The starting design was an antibody Fv set against a patch of strands and loops on its target, a PRC-barrel domain-containing protein from Erysipelotrichaceae. Every structure and change in binding described here is a computational prediction, not an experimental observation.

Target sequence: MRFSEFCTKDVVSVDNGEVLGMPCDLEFDEHYQICILYVMSRPSGMKRLFPWLFHGEERMVRIAQIVRVGKDVILVSTC

Starting design: VH: EVQLVESGGGLVQPGGSLRLSCAASGFTISSYAMSWVRQAPGKGLEWVSVIWTSGSTYYADSVKGRFTISRHNSKNTLYLQMNSLRAEDTAVYYCARMFLKSKVWGQGTTVTVSS VL: DIVMTQSPSFLSASVGDRVTITCRASQGIDDFLAWYQQKPGKAPKLLIYAVDVLDSGVPSRFSGSGSGTEFTLTISSLQPEDFATYYCQQASLNGPFTFGQGTKLEIK

Co-folded model of the target and the binder:
């Protein structure tokens, strides 16, 4: 699976149903293994009307938190 | 210990009202999606309503406009206000910490709607 | 609302049998699928969430599979304590959450 396909999926907490956003970046450890998935939330409220000015907030998800990668969603544990 | 305890069930006439309570302990209800699920005698499970962490609420079509889910965060308590009750609302009502990983359920409280 | 249809509605089997219960959704539900066991007079017990993730303390003889609109619960070797009614549930992010009608499993 290409990372660009991975980035098309919504990241959702299995614990509370929170939609964290979509994958935007990766972090590798010193052994070149992926350890963190960066997830970009969408701007909300009036900020959605000005996408050239406002960007979402970035949130870190450790790879170990991923429960399942589905077709349209990535399920993560947030507890 | 994580626990949910329902109360407020009872016998009520059609058209009447009843308020169910669900006291939570061992966790903060505002951090989870909280639901009411009912089960009529001899029947299957029916989801009734959810309140999400955001405060957004959703209802099954069968109860929309008649039931209101709410929570009181400082009391750590979930509520279901049931108005315009009908005979088909007769069921055991469970509260649950609900989304995909719905591990925490109460014991249920019985609502009977009868003349 | 998304309709969840379970098959079969009733199942009778012997200890040691492999049992399969199917749940079909009326439209795609991604991986928002859970399975529950309910015994008479008790609240439902979570078995599996996210299609195939066993909840802690659930025996390994239980397993889940499927994708899109068709999902299965399998009990690889039926035990006497597995007598119960089983429900699938879809967990849409915008509600409603709908349950299948249930499968009553009796042990011969």
């Amino acid at each position: 699976m290409r990372f660009s396909e991975f980035c098309t999926k919504d990241v959702v907490s299995v614990d509370n149903g929170e939609v964290l956003g979509m994958p935007c970046d990766l972090e590798f450890d010193e052994h070149y293994q992926i350890c963190i998935l960066y997830v970009m939330s969408r701007p909300s409220g009036m900020k959605r009307l000005f996408p050239w000015l406002f960007h979402g907030e970035e949130r870190m998800v450790r790879i170990a938190q991923i429960v399942r990668v589905g077709k349209d969603v990535i399920l993560v544990s947030t507890c | 210990e994580v626990q949910l305890v329902e109360s407020g069930g009872g016998l009520v006439q059609p058209g009447g009202s009843l308020r169910l309570s669900c006291a939570a302990s061992g966790f903060t209800i505002s951090s989870y999606a909280m639901s009411w699920v009912r089960q009529a005698p001899g029947k299957g499970l029916e989801w009734v309503s959810v309140i999400w962490t955001s405060g957004s609420t959703y209802y099954a079509d069968s109860v929309k406009g008649r039931f209101t889910i709410s929570r009181h965060n400082s009391k750590n308590t979930l509520y279901l206000q049931m108005n315009s009750l009908r005979a088909e609302d007769t069921a055991v009502y469970y509260c649950a910490r609900m989304f995909l990983k719905s591990k925490v359920w109460g014991q249920g409280t019985t609502v009977t709607v009868s003349s | 609302d998304i309709v969840m249809t379970q098959s079969p509605s009733f199942l009778s089997a012997s200890v040691g049998d492999r049992v399969t219960i199917t749940c079909r959704a009326s439209q795609g539900i991604d991986d928002f699928l859970a399975w529950y066991q309910q015994k008479p007079g008790k609240a439902p017990k979570l078995l599996i969430y996210a299609v195939d993730v066993l909840d802690s303390g659930v025996p390994s003889r239980f397993s889940g599979s499927g994708s899109g609109t068709e999902f299965t619960l399998t009990i690889s070797s039926l035990q006497p304590e597995d007598f119960a009614t089983y429900y699938c549930q879809q967990a849409s992010l915008n509600g409603p959450f709908t349950f299948g009608q249930g499968t009553k499993l009796e042990i011969k």

Numbering runs sequentially along each chain, and binder residues carry a VH or VL label. In CDR-H3, VH F99, L100 and K101 gathered around target V14, with the lysine also forming a salt bridge to target D15. VL F32 rested on target V73 and L75, and VL L93 on target V12 and G17. VL D31 and D52 paired with the positive charge of target R68.

## Round 1: VH F99W and VL S92Y

Together, VH F99W and VL S92Y were predicted to destabilize the complex severely relative to the start. VH F99 had lain against target V12, V14, N16 and G17, while VL S92 had no consistent partner. The variant could not be placed reliably, so its contacts are unknown. Both mutations added bulk, making crowding plausible, but neither was tested alone.

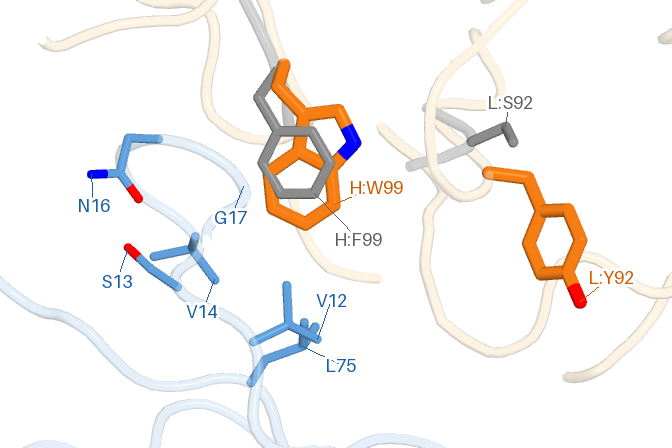
VH F99W and VL S92Y, with old side chains in gray, new ones in orange, and target residues including V12, V14 and N16 in blue. The close-ups each come from a single predicted structure, whose polar contacts are dashed; a bond that most other predictions lack is treated as absent in the text.

## Round 2: VL Y49R/V53D

VL Y49R/V53D was predicted to destabilize the complex greatly. The framework residue VL Y49 had touched target V14, and VL V53 had touched target V67. No trustworthy arrangement emerged afterward. Valines offer a charged group nothing in exchange for the water it sheds, which may have made these replacements costly.

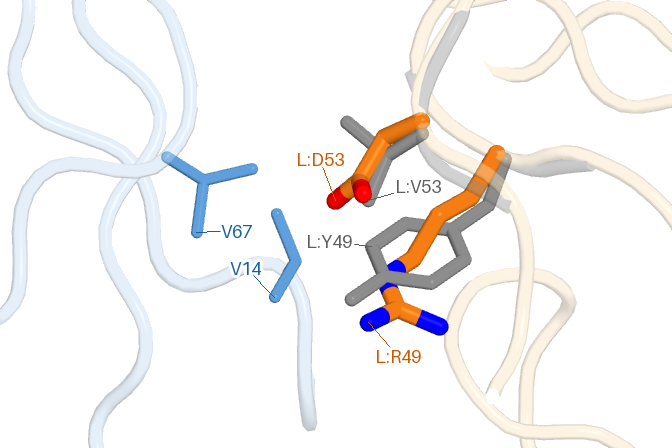
VL Y49R/V53D laid onto the earlier pose, beside target V14 and V67.

## Round 3: VH K101E and VL Y49F

A large predicted destabilization followed VH K101E and VL Y49F. Both original residues had leaned on target V14, and the lysine had paired with target D15. The new binding geometry was uncertain, but glutamate would be expected to repel that aspartate. Losing the tyrosine hydroxyl may also have mattered.

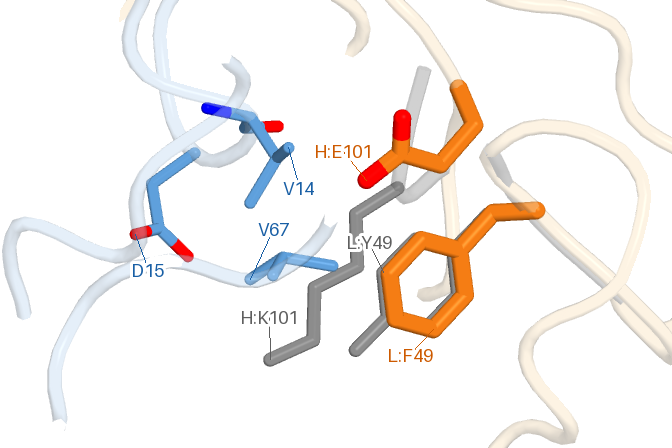
VH K101E and VL Y49F overlaid on the earlier pose, with target V14, D15 and V67.

## Round 4: VH A33L and VL F32D

Combining VH A33L with VL F32D was predicted to leave the complex far less stable, so the starting design stayed. VH A33 had only grazed target N16, whereas VL F32 had covered target V73 and L75. Aspartate is a poor substitute for a ring on such a greasy surface, and leucine may have needed more room than alanine. Without a dependable structure, both explanations remained inferences.

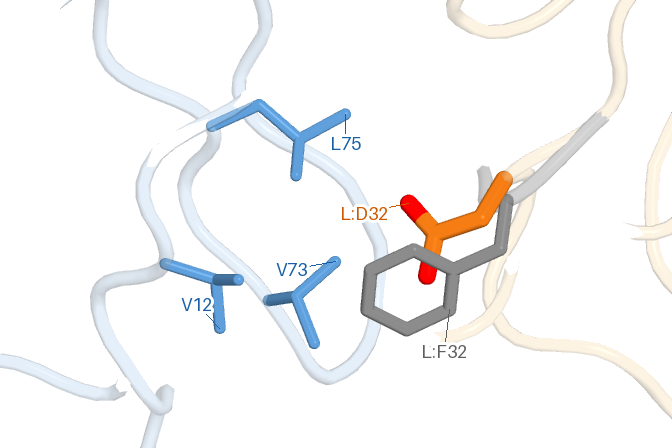
VL F32D placed on the earlier pose, near target V12, V73 and L75.

## Round 5: VH K101R

The single mutation VH K101R was predicted to stabilize the complex and gave the best design so far. Arginine kept the lysine's packing against target V14 and its salt bridge to target D15. It added a hydrogen bond to target S77, and its backbone now hydrogen-bonded to the backbone of target V14. Arginine spreads the same charge over a broader group with more hydrogen-bond donors, which probably let it serve the aspartate and serine together.

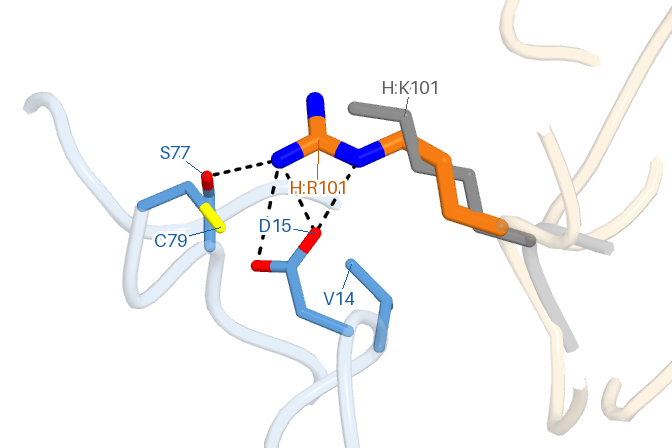
VH K101R with target V14, D15, S77 and C79.

## Round 6: VH M98N

Made on the new best design, VH M98N was predicted to destabilize the complex sharply. Neither methionine nor asparagine made a lasting contact with the target, so the contacts did not explain the loss. The methionine might have helped hold CDR-H3 in shape.

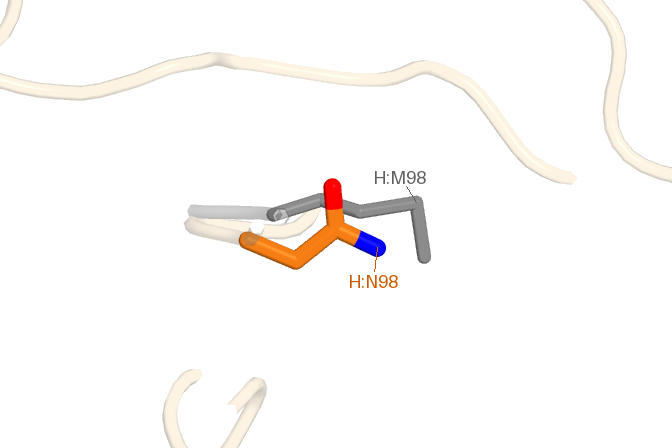
VH M98N, with no target residue close enough to draw.

## Round 7: VH A33Q/L100F

With VH A33Q/L100F, predicted stability fell steeply. In the best design so far, VH L100 nestled against target V14 and L75, and VH A33 just brushed target N16. The variant had no well-defined placement. Phenylalanine preserved the hydrophobic character, so its size and flat shape may have fitted badly, or the larger glutamine may have been responsible.

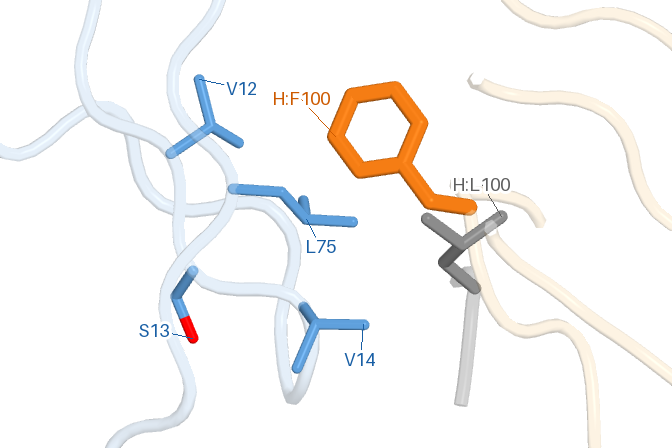
VH L100F among target V12, S13, V14 and L75.

## Round 8: VL F32Y/D52H

VL F32Y/D52H was predicted to destabilize the complex, though less drastically than the earlier losses. VL Y32 kept the phenylalanine's contact with target L75 but lost target V73. VL H52 gave up the salt bridge to target R68, instead packing and hydrogen-bonding with that arginine and hydrogen-bonding to the backbone of target V67.

Elsewhere, the VL G66 backbone gained a hydrogen bond to target R68, and VH Y32 lost its packing against target C79. The new hydrogen bonds apparently did not repay the lost charge pairing and hydrophobic contact.

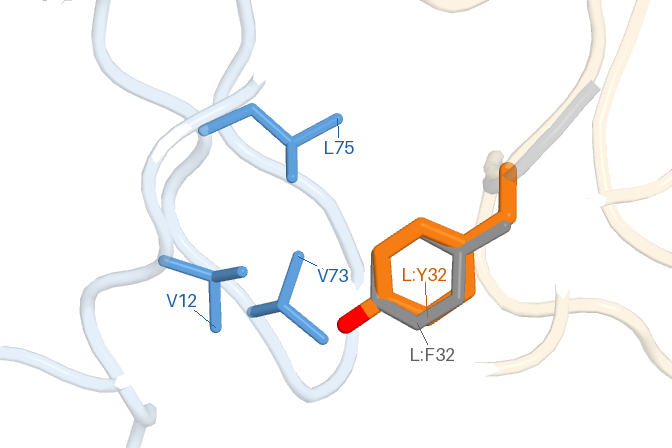
VL F32Y next to target V12, V73 and L75.

## Round 9: VH L100N and VL Y49F

Pairing VH L100N with VL Y49F was predicted to destabilize the complex heavily. The leucine had contacted target V14 and L75, and the tyrosine target V14; their replacements could not be located with confidence. Polar asparagine would cover that patch poorly. Alongside round 7, this suggested a need for both leucine's shape and its hydrophobicity, although VL Y49F had also appeared in another large loss and could not be cleared.

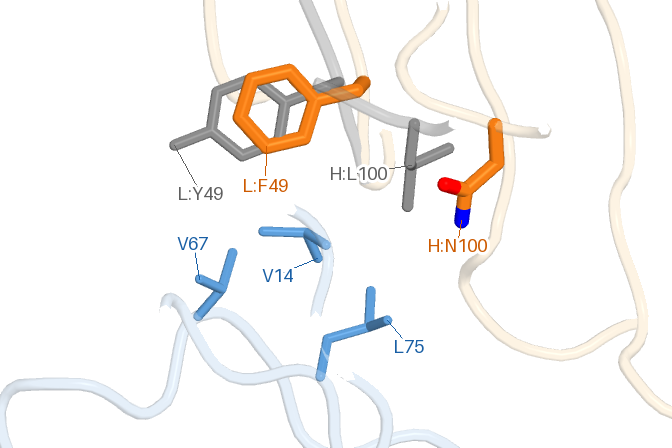
VH L100N and VL Y49F with target V14, V67 and L75.

## Round 10: VL D30Y/V51Q

The prediction for VL D30Y/V51Q was a much less stable complex. VL D30 had sat near the like charge of target D72, and VL V51 against target R68. Removing a repulsion should help in principle, yet no clear binding mode resulted. The tyrosine may have been too large, or the glutamine may have disturbed the packing around the arginine.

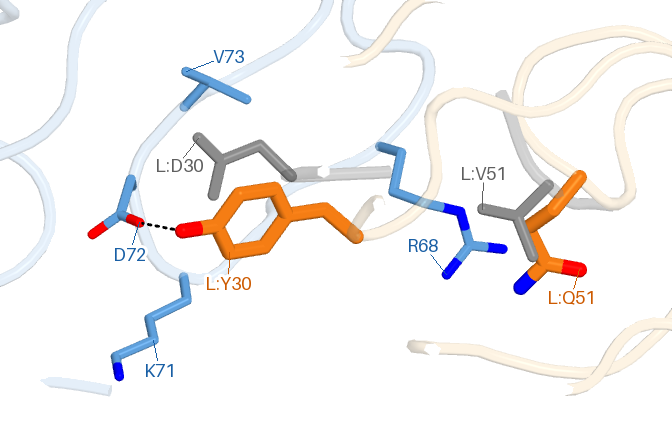
VL D30Y/V51Q with target R68, K71, D72 and V73.

## Round 11: VH S54D and VL V53N

VH S54D and VL V53N were predicted to stabilize the complex, and both were carried forward with VH K101R. Where VL V53 had packed against target V67, asparagine hydrogen-bonded to that residue's backbone. Even a hydrophobic residue offers polar backbone atoms, and a neutral amide can donate a hydrogen bond there, as round 2's aspartate could not.

The VL G66 backbone also gained a hydrogen bond to target R68, though round 8 showed that this did not guarantee improvement. VH position 54 had no persistent target contact before or after. The visible changes thus lay in VL, but the mutations were never separated.

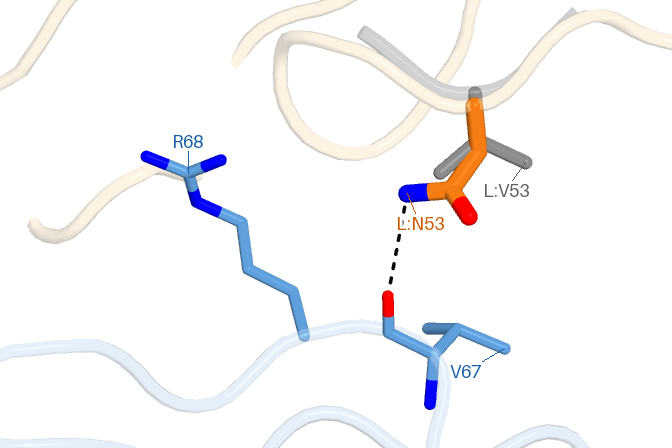
VL V53N beside target V67 and R68.

## Round 12: VH Y32R and VL F32N

Introducing VH Y32R and VL F32N was predicted to destabilize the complex strongly. VH Y32 had rested against target D15, N16 and C79, and VL F32 against target V73 and L75. The variant's position was unresolved, leaving no evidence that the arginine found target D15. Every replacement tried for VL F32 was more polar and accompanied a loss, consistent with a preference for phenylalanine, though each came with another mutation.

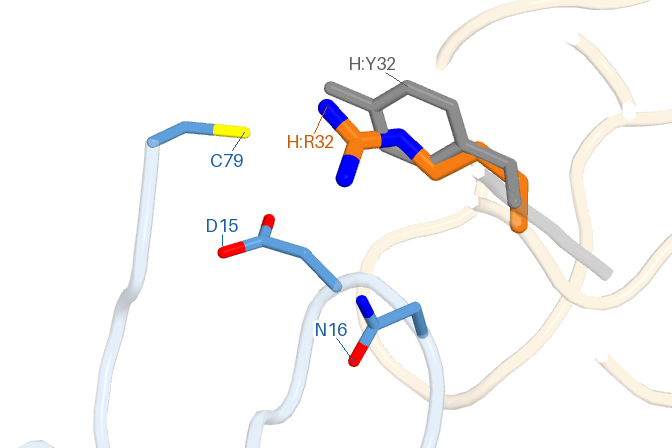
VH Y32R near target D15, N16 and C79.

## Round 13: VH K103S and VL G95T

VH K103S with VL G95T brought a predicted stabilization, and both joined the best design so far. Neither position engaged the target steadily, before or after. Instead, VH S102 gained a hydrogen bond to the backbone of target D15, and VL F32 reached target V12. Meanwhile, VH F99 lost its packing with target V12, and VH Y32 eased away from target D15 and C79. The benefit may have come indirectly, through a shift in the CDR3 loops.

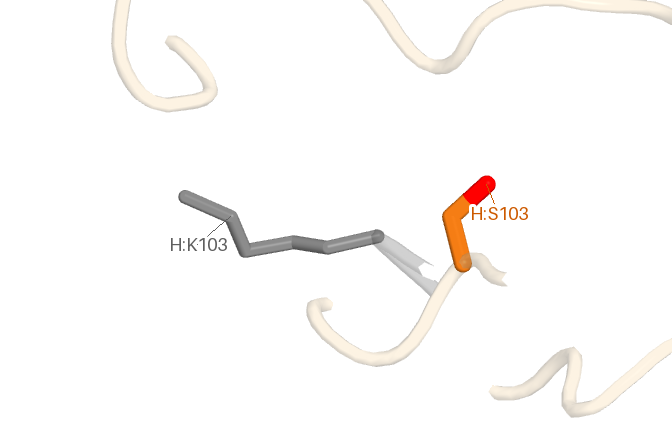
VH K103S, with no target residue near enough to be shown.

## Round 14: VH R101N and VL V51D

VH R101N plus VL V51D was predicted to destabilize the complex by a wide margin. VH R101 had engaged target V14, D15 and S77, and asparagine lacks both its reach and its charge. VL V51 had lain against target R68. An aspartate there might have attracted the arginine, but no credible structure emerged to support that.

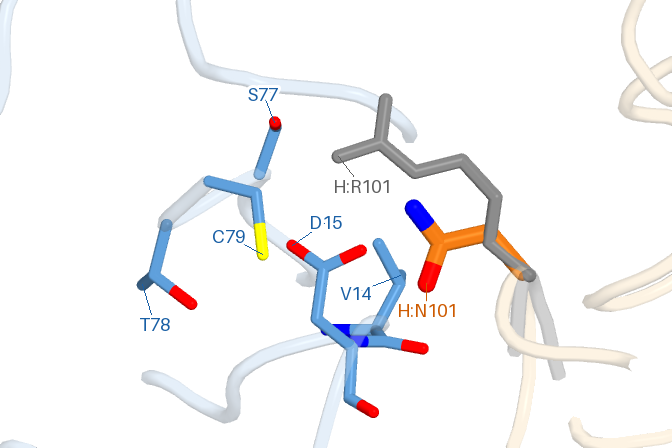
VH R101N superimposed on the earlier pose, with target V14, D15, S77, T78 and C79.

## Round 15: VH Y32G/R101S

For VH Y32G/R101S, the predicted destabilization was large, and the pair was not kept. VH Y32 by now only skimmed target D15, N16 and C79, while VH R101 still held target V14, D15 and S77. The new contacts could not be established. Losing the arginine seemed the likelier cause, though glycine could also have loosened CDR-H1.

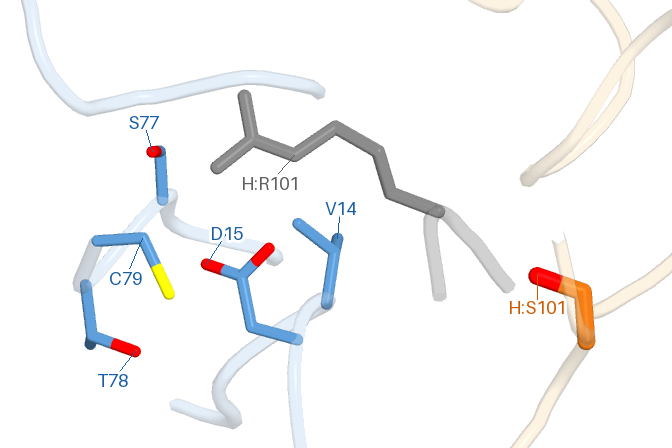
VH R101S set onto the earlier pose, with target V14, D15, S77, T78 and C79.

## The final design and the target's preferences

The best design overall came from round 13 and carried VH S54D/K101R/K103S and VL V53N/G95T. It was predicted to form a far more stable complex than the start, with a confidently modelled interface.

Final design: VH: EVQLVESGGGLVQPGGSLRLSCAASGFTISSYAMSWVRQAPGKGLEWVSVIWTDGSTYYADSVKGRFTISRHNSKNTLYLQMNSLRAEDTAVYYCARMFLRSSVWGQGTTVTVSS VL: DIVMTQSPSFLSASVGDRVTITCRASQGIDDFLAWYQQKPGKAPKLLIYAVDNLDSGVPSRFSGSGSGTEFTLTISSLQPEDFATYYCQQASLNTPFTFGQGTKLEIK

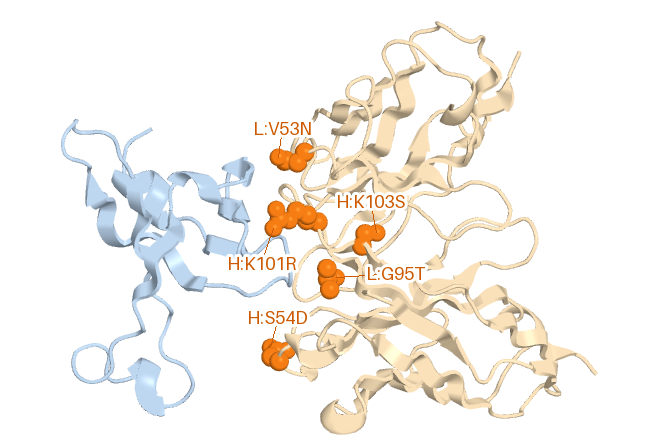
The whole final complex, with the target in pale blue, the binder in pale orange and side chains that differ from the start as orange spheres.

The predictions favored a long, positive side chain at VH 101, where arginine reached target V14, D15 and S77. This was the only gain traced to a single mutation. They also favored close-fitting hydrophobic cover for target V12, V14, V73 and L75, supplied by VH F99 and L100 and VL F32 and L93.

Around target R68, the favored arrangement kept acidic VL D31 and D52 with the small, nonpolar VL V51. Asparagine at VL 53 was part of a gain, although its hydrogen bond was not among the final contacts.

The predictions argued against enlarging the central hydrophobic residues, making them polar or charged, or giving up the salt bridges to target D15 and R68, with the caution that this evidence came from paired mutations. They also favored keeping VH M98, which mattered even without a steady hold on the target.